The starting design is a 121-residue nanobody (VHH) directed at a YgiT family zinc finger protein, whose sequence here may cover only one domain.

Target sequence: MKEQQIHWCDKCNKEVQFEEDKHFIERDETLTFKGETVTVIGAKIPVCHVCNNEITDEKLDTKIMQSAIKLWEEKTGKRFK

Starting design: QVQLQESGGGLVQPGGSLRLSCAASGRISSSAVVSWFRQAPGKEREFVAVAIFRLGLTFYADSVQGRFTVSRDDAKNTVYLQMNSLKPEDTAVYYCAIEDPLGRGGSEEYWGQGTQVTVSS

Modelled complex:
């Protein structure tokens, strides 16, 4: 049993149920920070279970951002504090 | 769509302080990255600071490290740049910018119109 959440889906124009261990797709996600591009391999992208539109989820998005920042630091030699 | 407005600039003596505000008109994504830039007359735009508030991470240009601090007030949809120990070299128009690196609402970068900071004896 996993924590259930309510998320907004722009495509459905309504709130939908969300489960972080079920309602995602996996793909390589390319992000740009301050002019530098990095790719997070195998990112779990939260999606609406009704229409498969990409949506926002705090935990999954945080993991993607943490991975992207680490890659950005390696590429640029700079460090966030 | 987000619109940004900077405020809080002005004239201050060397060693003084100012707090700049960047007010957003729309809801800011939890994954948003907020940056401050500045541009002095006749010079290229210069990076000042960036914050990723979701992760509690900040990064400052060497020239401002230890003197400037980025913070936010979620209730007011506002980001701040606290500038202490100001020097004449800090004189510039200061801009805030917001981008969403995850691109859930588009990967667009939004900029404010700028606020003038003048540090002079």

Residues are numbered sequentially along each chain, not by an antibody scheme, and every mutation is in the binder. All structures and outcomes come from computational prediction, and none has been confirmed by experiment.

The binder's CDR2 lies against a largely nonpolar surface: Val50, Ile52, Leu55, Leu57 and Phe59 together touch target Lys34, Met65, Gln66, Ile69, Lys78 and Phe80, while Thr58 makes a backbone hydrogen bond with target Lys81. Binder Val33 and Phe47 meet target Phe33 and Lys34, respectively. In CDR3, Pro101 and Leu102 rest on target Met65, and Arg104 forms a salt bridge with target Asp61.

## Step 1: I52F

I52F enlarges a CDR2 isoleucine that packs against target Ile69 and Phe80. In summary, the predicted effect is a setback. The variant has no reliable pose, so its contacts cannot be read. The ring may be too bulky for this space, and the starting design remains the current lead.

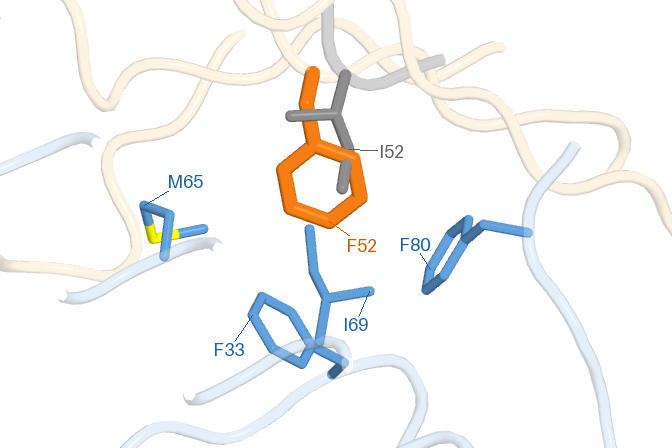
I52F, with the old side chain in gray, the new one in orange, and target Phe33, Met65, Ile69 and Phe80 in blue. Here and below, any dashes link polar atoms that lie close in one sampled model; the text goes by what most predictions agree on, which may be fewer bonds.

## Step 2: L55E

L55E puts an acid in place of a CDR2 leucine that touches target Met65 and Gln66. The variant is predicted to bind about as well as the current lead. Glu55 trades that packing for a hydrogen bond to target Gln66, and the two effects may cancel. Leu55 is retained.

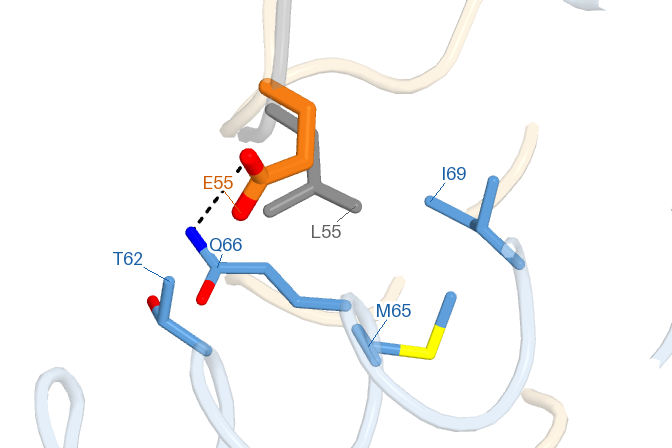
L55E beside target Thr62, Met65, Gln66 and Ile69.

## Step 3: R104Q

R104Q removes the charge of CDR3 Arg104, which pairs with target Asp61 and hydrogen-bonds to the backbone of target Ile55. There is reason to expect that the mutation weakens binding. No dependable pose emerges, but a shorter, neutral glutamine cannot form a salt bridge, which plausibly accounts for the loss. Arg104 stays.

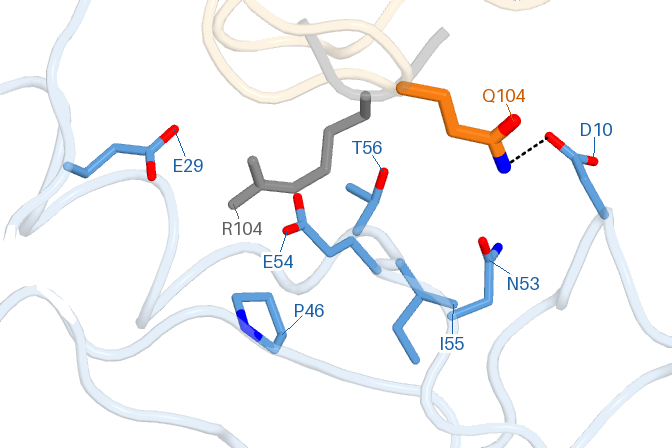
R104Q near target Glu29, Glu54, Ile55 and Thr56.

## Step 4: P101W

P101W places tryptophan in CDR3, where proline touches only target Met65. For this variant, the modelled interface binds far better, and it becomes the current lead.

Trp101 reaches target Leu31, Phe33, Met65 and Phe80. Its broad ring probably fills a hydrophobic space between strand, helix and loop that proline leaves open. Nearby, binder Phe47 and Phe59 gain contact with target Phe33, while binder Val33 and Val50 lose contacts.

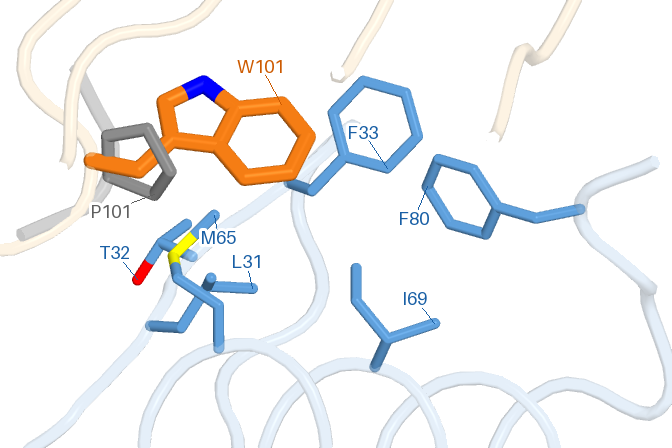
P101W among target Leu31, Phe33, Met65 and Phe80.

## Step 5: L55M

L55M introduces a more flexible side chain at CDR2 Leu55, which now touches target Thr62, Met65 and Gln66. The predicted result is a neutral change. Met55 keeps the latter two contacts, and binder Arg54 stops packing against target Glu58. With glutamate also tolerated, position 55 appears undemanding. The mutation is not kept.

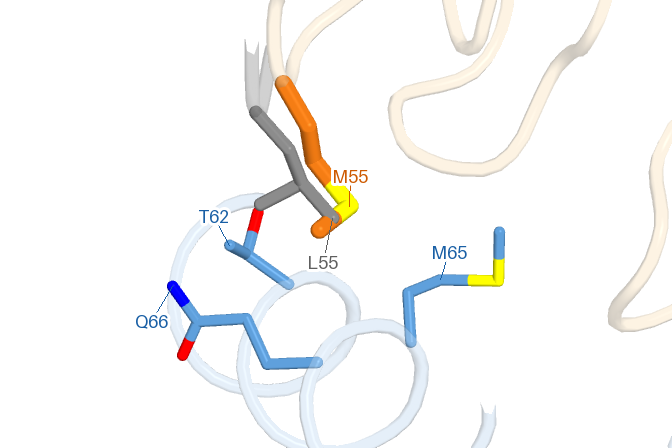
L55M beside target Thr62, Met65 and Gln66.

## Step 6: I52V and R104K

I52V shortens the CDR2 residue lying on target Met65, Ile69 and Phe80. R104K replaces the CDR3 arginine, which now bridges target Glu29 and Asp61 and touches target Ile45. The double variant is predicted to bind worse, and neither mutation is kept.

Val52 contacts only target Ile69. Lys104 pairs with target Asp61 and hydrogen-bonds to the target Ile55 backbone, but misses target Glu29. Either the thinner packing or the lost salt bridge could be responsible.

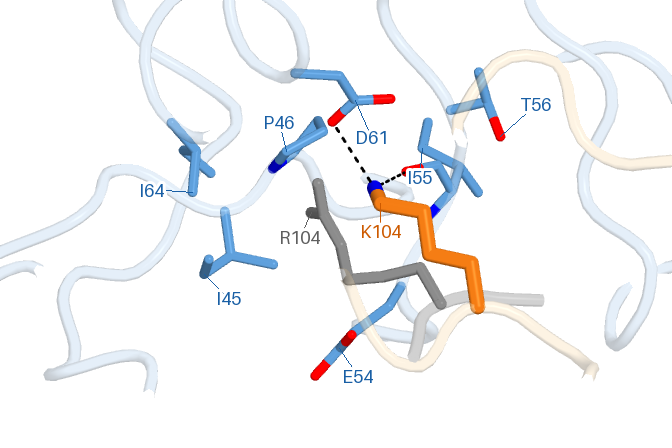
R104K near target Ile45, Glu54, Ile55 and Asp61.

## Step 7: I52V and R54L

I52V again trims the side chain on target Met65, Ile69 and Phe80. R54L removes a CDR2 arginine that touches target Thr62 and forms a salt bridge with target Glu58. There is reason to expect stronger binding from this pair, and both mutations enter the current lead.

Val52 keeps all three contacts this time, and Leu54 lies against target Asp61 and Thr62. Leucine's fit on the helix may outweigh the lost salt bridge, although neither mutation is tested alone. The contrast with step 6 casts suspicion on R104K there.

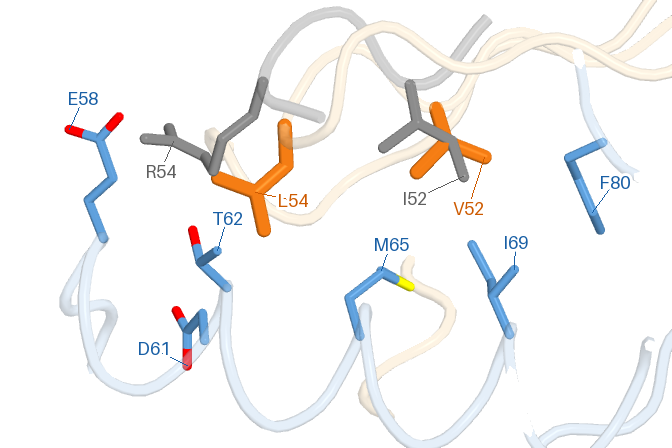
I52V and R54L with target Glu58, Asp61, Thr62, Met65, Ile69 and Phe80.

## Step 8: T58V

T58V exchanges a hydroxyl for a methyl group at a CDR2 residue whose backbone hydrogen-bonds to that of target Lys81. The computed interface binds better, and Val58 is carried forward.

The backbone bond persists. Elsewhere, binder Arg104 gains a salt bridge with target Glu54, while binder Val52 and Leu57 leave target Ile69. The local contacts do not explain the gain, which may be indirect.

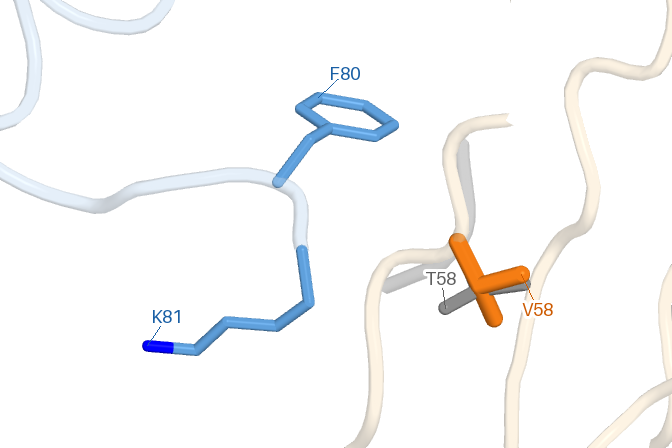
T58V beside target Phe80 and Lys81.

## Step 9: L57M

L57M lengthens a CDR2 side chain that rests on target Phe80. In summary, the prediction is a neutral change. Met57 keeps that contact and also reaches target Ile69, but the extra packing apparently adds little. The current lead retains leucine.

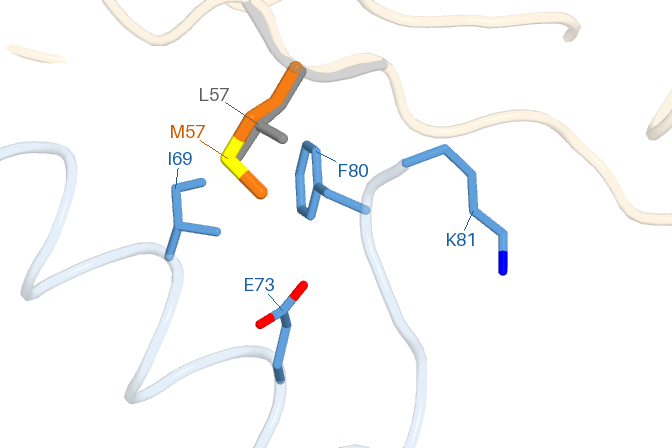
L57M near target Ile69, Glu73, Phe80 and Lys81.

## Step 10: L54R and G105D

L54R restores arginine where CDR2 Leu54 touches target Asp61 and Thr62, and G105D adds an acid at a CDR3 glycine with no consistent target contact. The variant is predicted to bind worse and is set aside.

Arg54 regains its salt bridge with target Glu58, but Asp105 sits near the like charge of target Asp10, and binder Arg104 loses target Glu54. Charge repulsion and the loss of leucine's packing may both contribute.

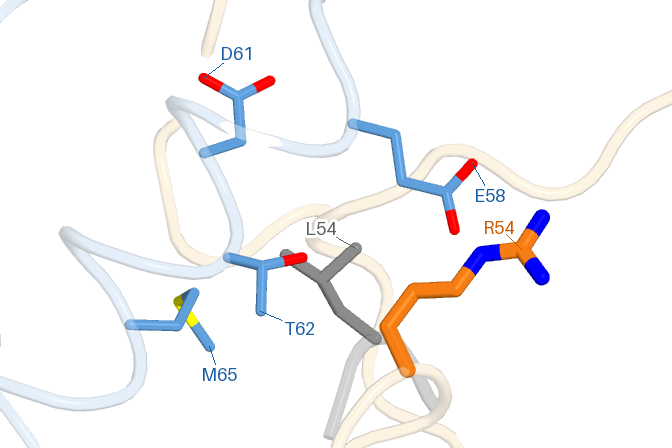
L54R beside target Glu58, Asp61, Thr62 and Met65.

## Step 11: L54I and V58T

L54I changes the branching of the CDR2 residue on target Asp61 and Thr62, while V58T returns threonine to the position bonded to target Lys81. There is reason to expect that the pair weakens binding, so the current lead stands.

Ile54 keeps both contacts and adds target Met65, and the backbone bond survives. These contacts offer no clear cause. Undoing the favorable mutation of step 8 could be enough, which leaves the effect of isoleucine uncertain.

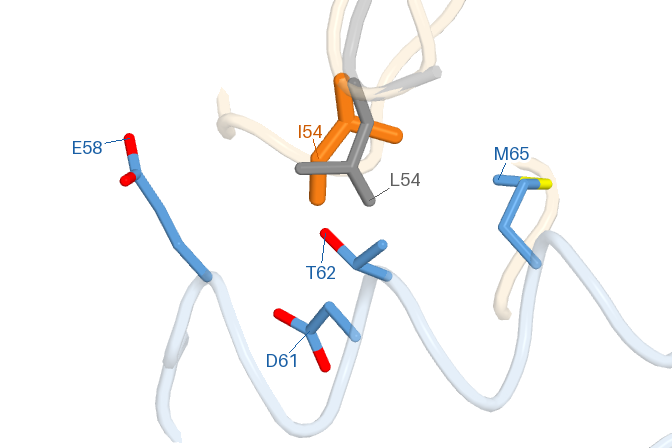
L54I with target Glu58, Asp61, Thr62 and Met65.

## Step 12: L54F

L54F places an aromatic ring where binder Leu54 meets target Asp61 and Thr62. For this variant, the modelled interface binds worse. Phe54 touches target Glu58 instead, and binder Val52 loses target Met65. The ring probably cannot sit on the helix as leucine does, and new CDR1 contacts from Ser30 and Ser31 do not appear to compensate. Leu54 stays.

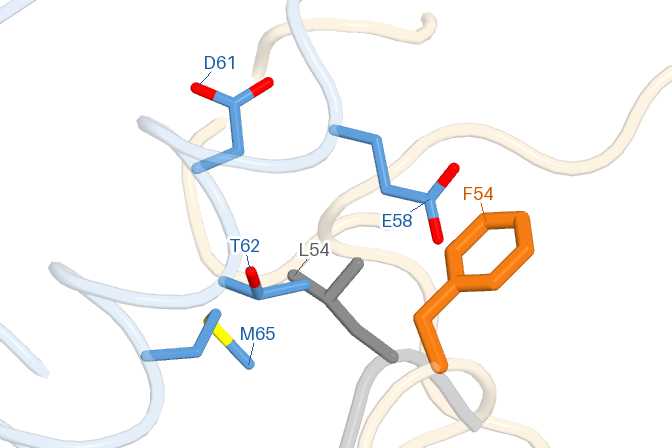
L54F near target Glu58, Asp61, Thr62 and Met65.

## Step 13: F59P

F59P replaces a CDR2 phenylalanine that touches target Phe33, Lys34, Trp72, Lys78, Arg79 and Phe80. The predicted result is a large setback, and the mutation is dropped.

Pro59 reaches only target Phe80, and the backbone bond between binder Val58 and target Lys81 disappears. Proline likely does twofold damage, removing a broad packing surface and distorting the neighboring backbone.

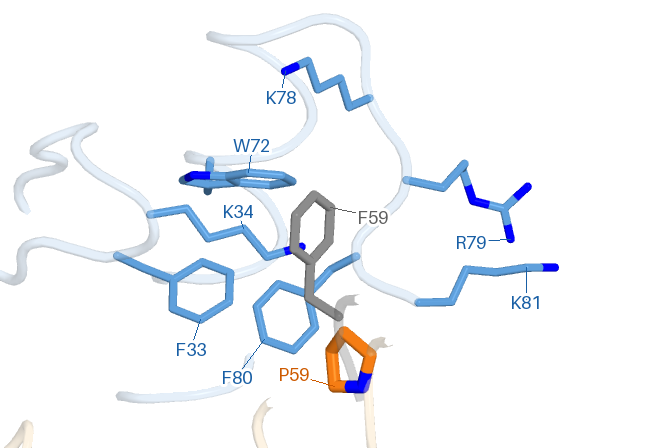
F59P among target Phe33, Lys34, Trp72, Phe80 and Lys81.

## Step 14: L57Y and F59I

L57Y enlarges the CDR2 leucine on target Phe80, and F59I removes the ring that spans target Phe33, Lys34, Trp72 and the C-terminal loop. The variant is predicted to bind far worse and is not kept.

It cannot be placed on the target with confidence. Loss of the binder's Phe59 ring would be consistent with step 13, but crowding by Tyr57 is also possible.

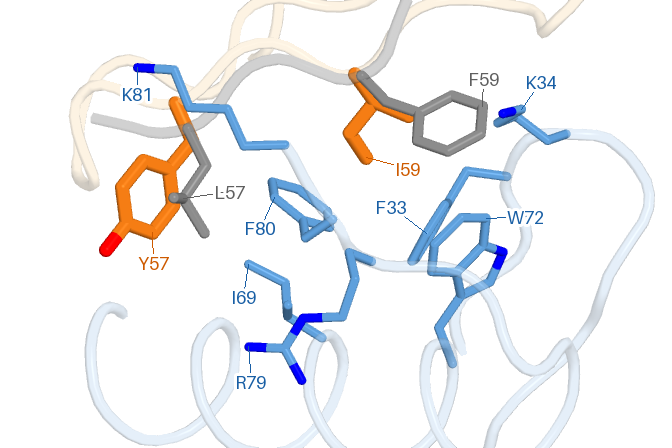
L57Y and F59I with target Phe33, Lys34, Ile69, Trp72 and Phe80.

## Step 15: V58W

V58W adds a large ring at CDR2 Val58, whose contact is its backbone bond to target Lys81. There is reason to expect weaker binding, and valine is retained.

Trp58 preserves the bond but gains no target contact of its own, while binder Val52 and Leu57 regain target Ile69. The contacts leave the loss unexplained. Since valine outperforms both threonine and tryptophan, a compact nonpolar residue may best support the local backbone.

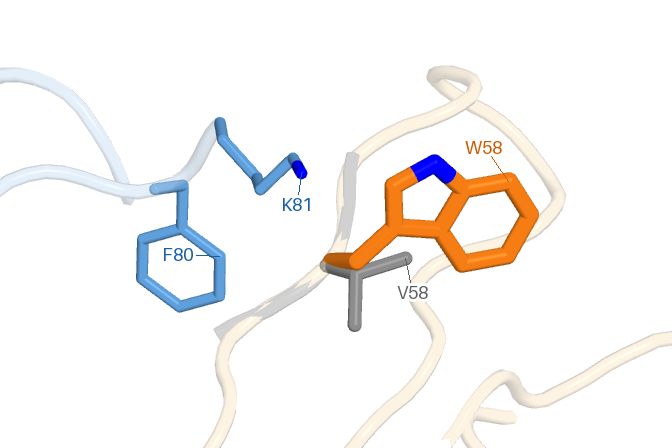
V58W beside target Phe80 and Lys81.

## Step 16: L102D

L102D puts an acid in CDR3, where leucine lies against target Asp61 and Met65. The computed interface binds far worse, leaving the current lead unchanged.

The binder shifts, Asp102 only grazes target Arg27 and Glu54, and binder Phe47 and Phe59 lose target Phe33. A carboxylate is probably costly to bury between a methionine and another acid.

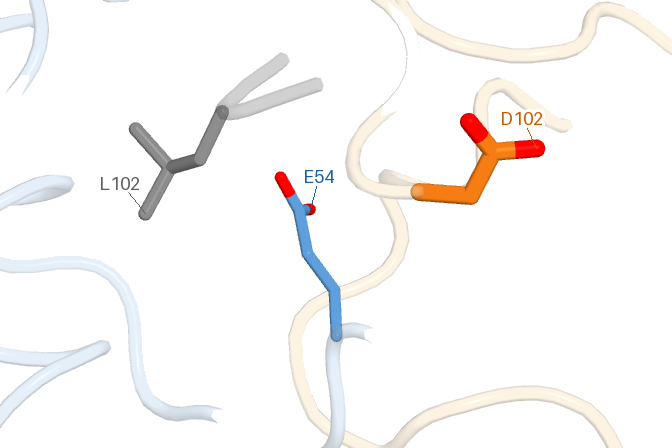
L102D near target Glu54, with the previous binder superimposed on the new pose.

## Step 17: S31I and L57F

S31I enlarges a CDR1 serine that lightly brushes target Asp61 and Met65, and L57F puts a ring at the CDR2 position on target Phe80. In summary, the pair is a large predicted setback and is discarded.

No trustworthy pose is available, and either larger side chain could crowd the interface. Both variants with an aromatic residue at binder position 57 fare badly, but each carries a second mutation.

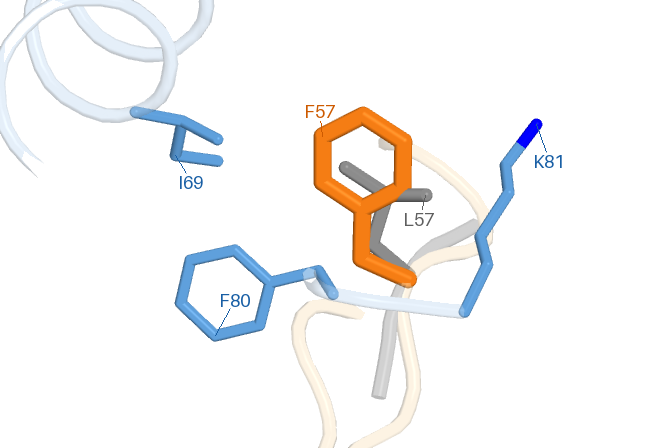
L57F near target Ile69, Phe80 and Lys81.

## Step 18: W101I

W101I shrinks the CDR3 residue that contacts target Leu31, Phe33, Met65 and Phe80. The variant is predicted to bind far worse, so tryptophan stays.

Ile101 reaches only target Phe33 and Met65, and binder Phe47 and Phe59 lose target Phe33. Together with the result for proline, this suggests that the site needs the size and flat shape of tryptophan as well as its hydrophobicity.

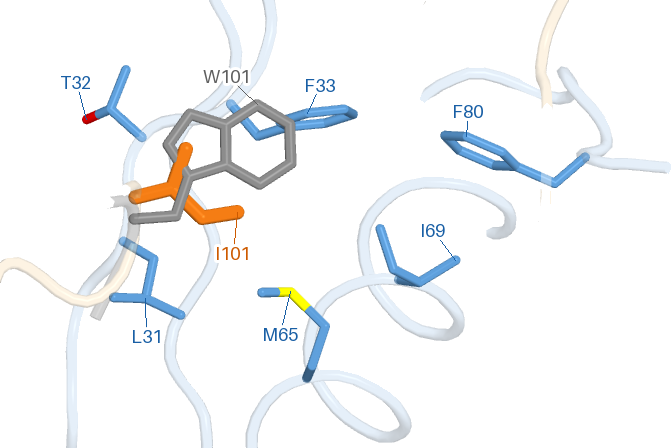
W101I among target Leu31, Phe33, Met65 and Phe80.

## Final design

The best design carries I52V, R54L, T58V and P101W. It is predicted to bind far better than the starting design, and its interface is modelled with confidence.

Final sequence: QVQLQESGGGLVQPGGSLRLSCAASGRISSSAVVSWFRQAPGKEREFVAVAVFLLGLVFYADSVQGRFTVSRDDAKNTVYLQMNSLKPEDTAVYYCAIEDWLGRGGSEEYWGQGTQVTVSS

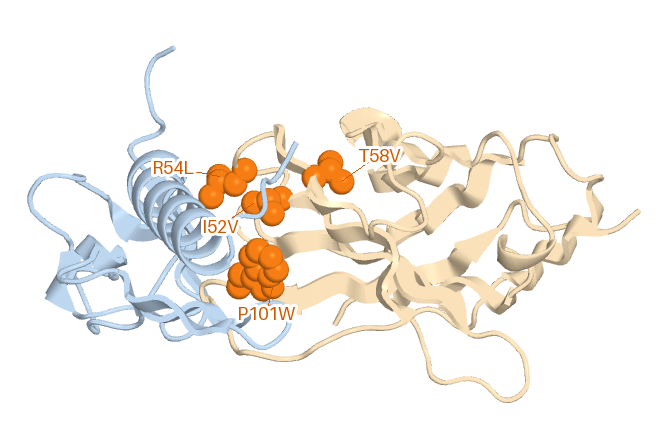
The final complex, with the target in pale blue, the binder in pale orange and the side chains that differ from the start as orange spheres.

## What the target wants from a binder

The predictions favor two aromatic anchors around target Phe33 and Phe80. Binder Trp101 extends from this pair to target Leu31 and Met65, and binder Phe59 to target Lys34, Trp72 and the C-terminal loop.

Around the anchors, they favor modest aliphatic side chains: Val52, Leu54 and Leu102 along the target helix, and Val58 where the backbone bonds to target Lys81. Arginine is preferred at binder position 104, where it can engage target Glu29, Glu54 and Asp61. Binder position 55 tolerates glutamate or methionine, and position 57 tolerates methionine.

The predictions argue against shrinking either anchor, and against proline at binder position 59, an acid at 102, loss of charge at 104, and aromatic bulk at 52, 54 or 58. Rings at 57, isoleucine at 31, lysine at 104 and aspartate at 105 also warrant caution, although the evidence against them comes only from paired mutations.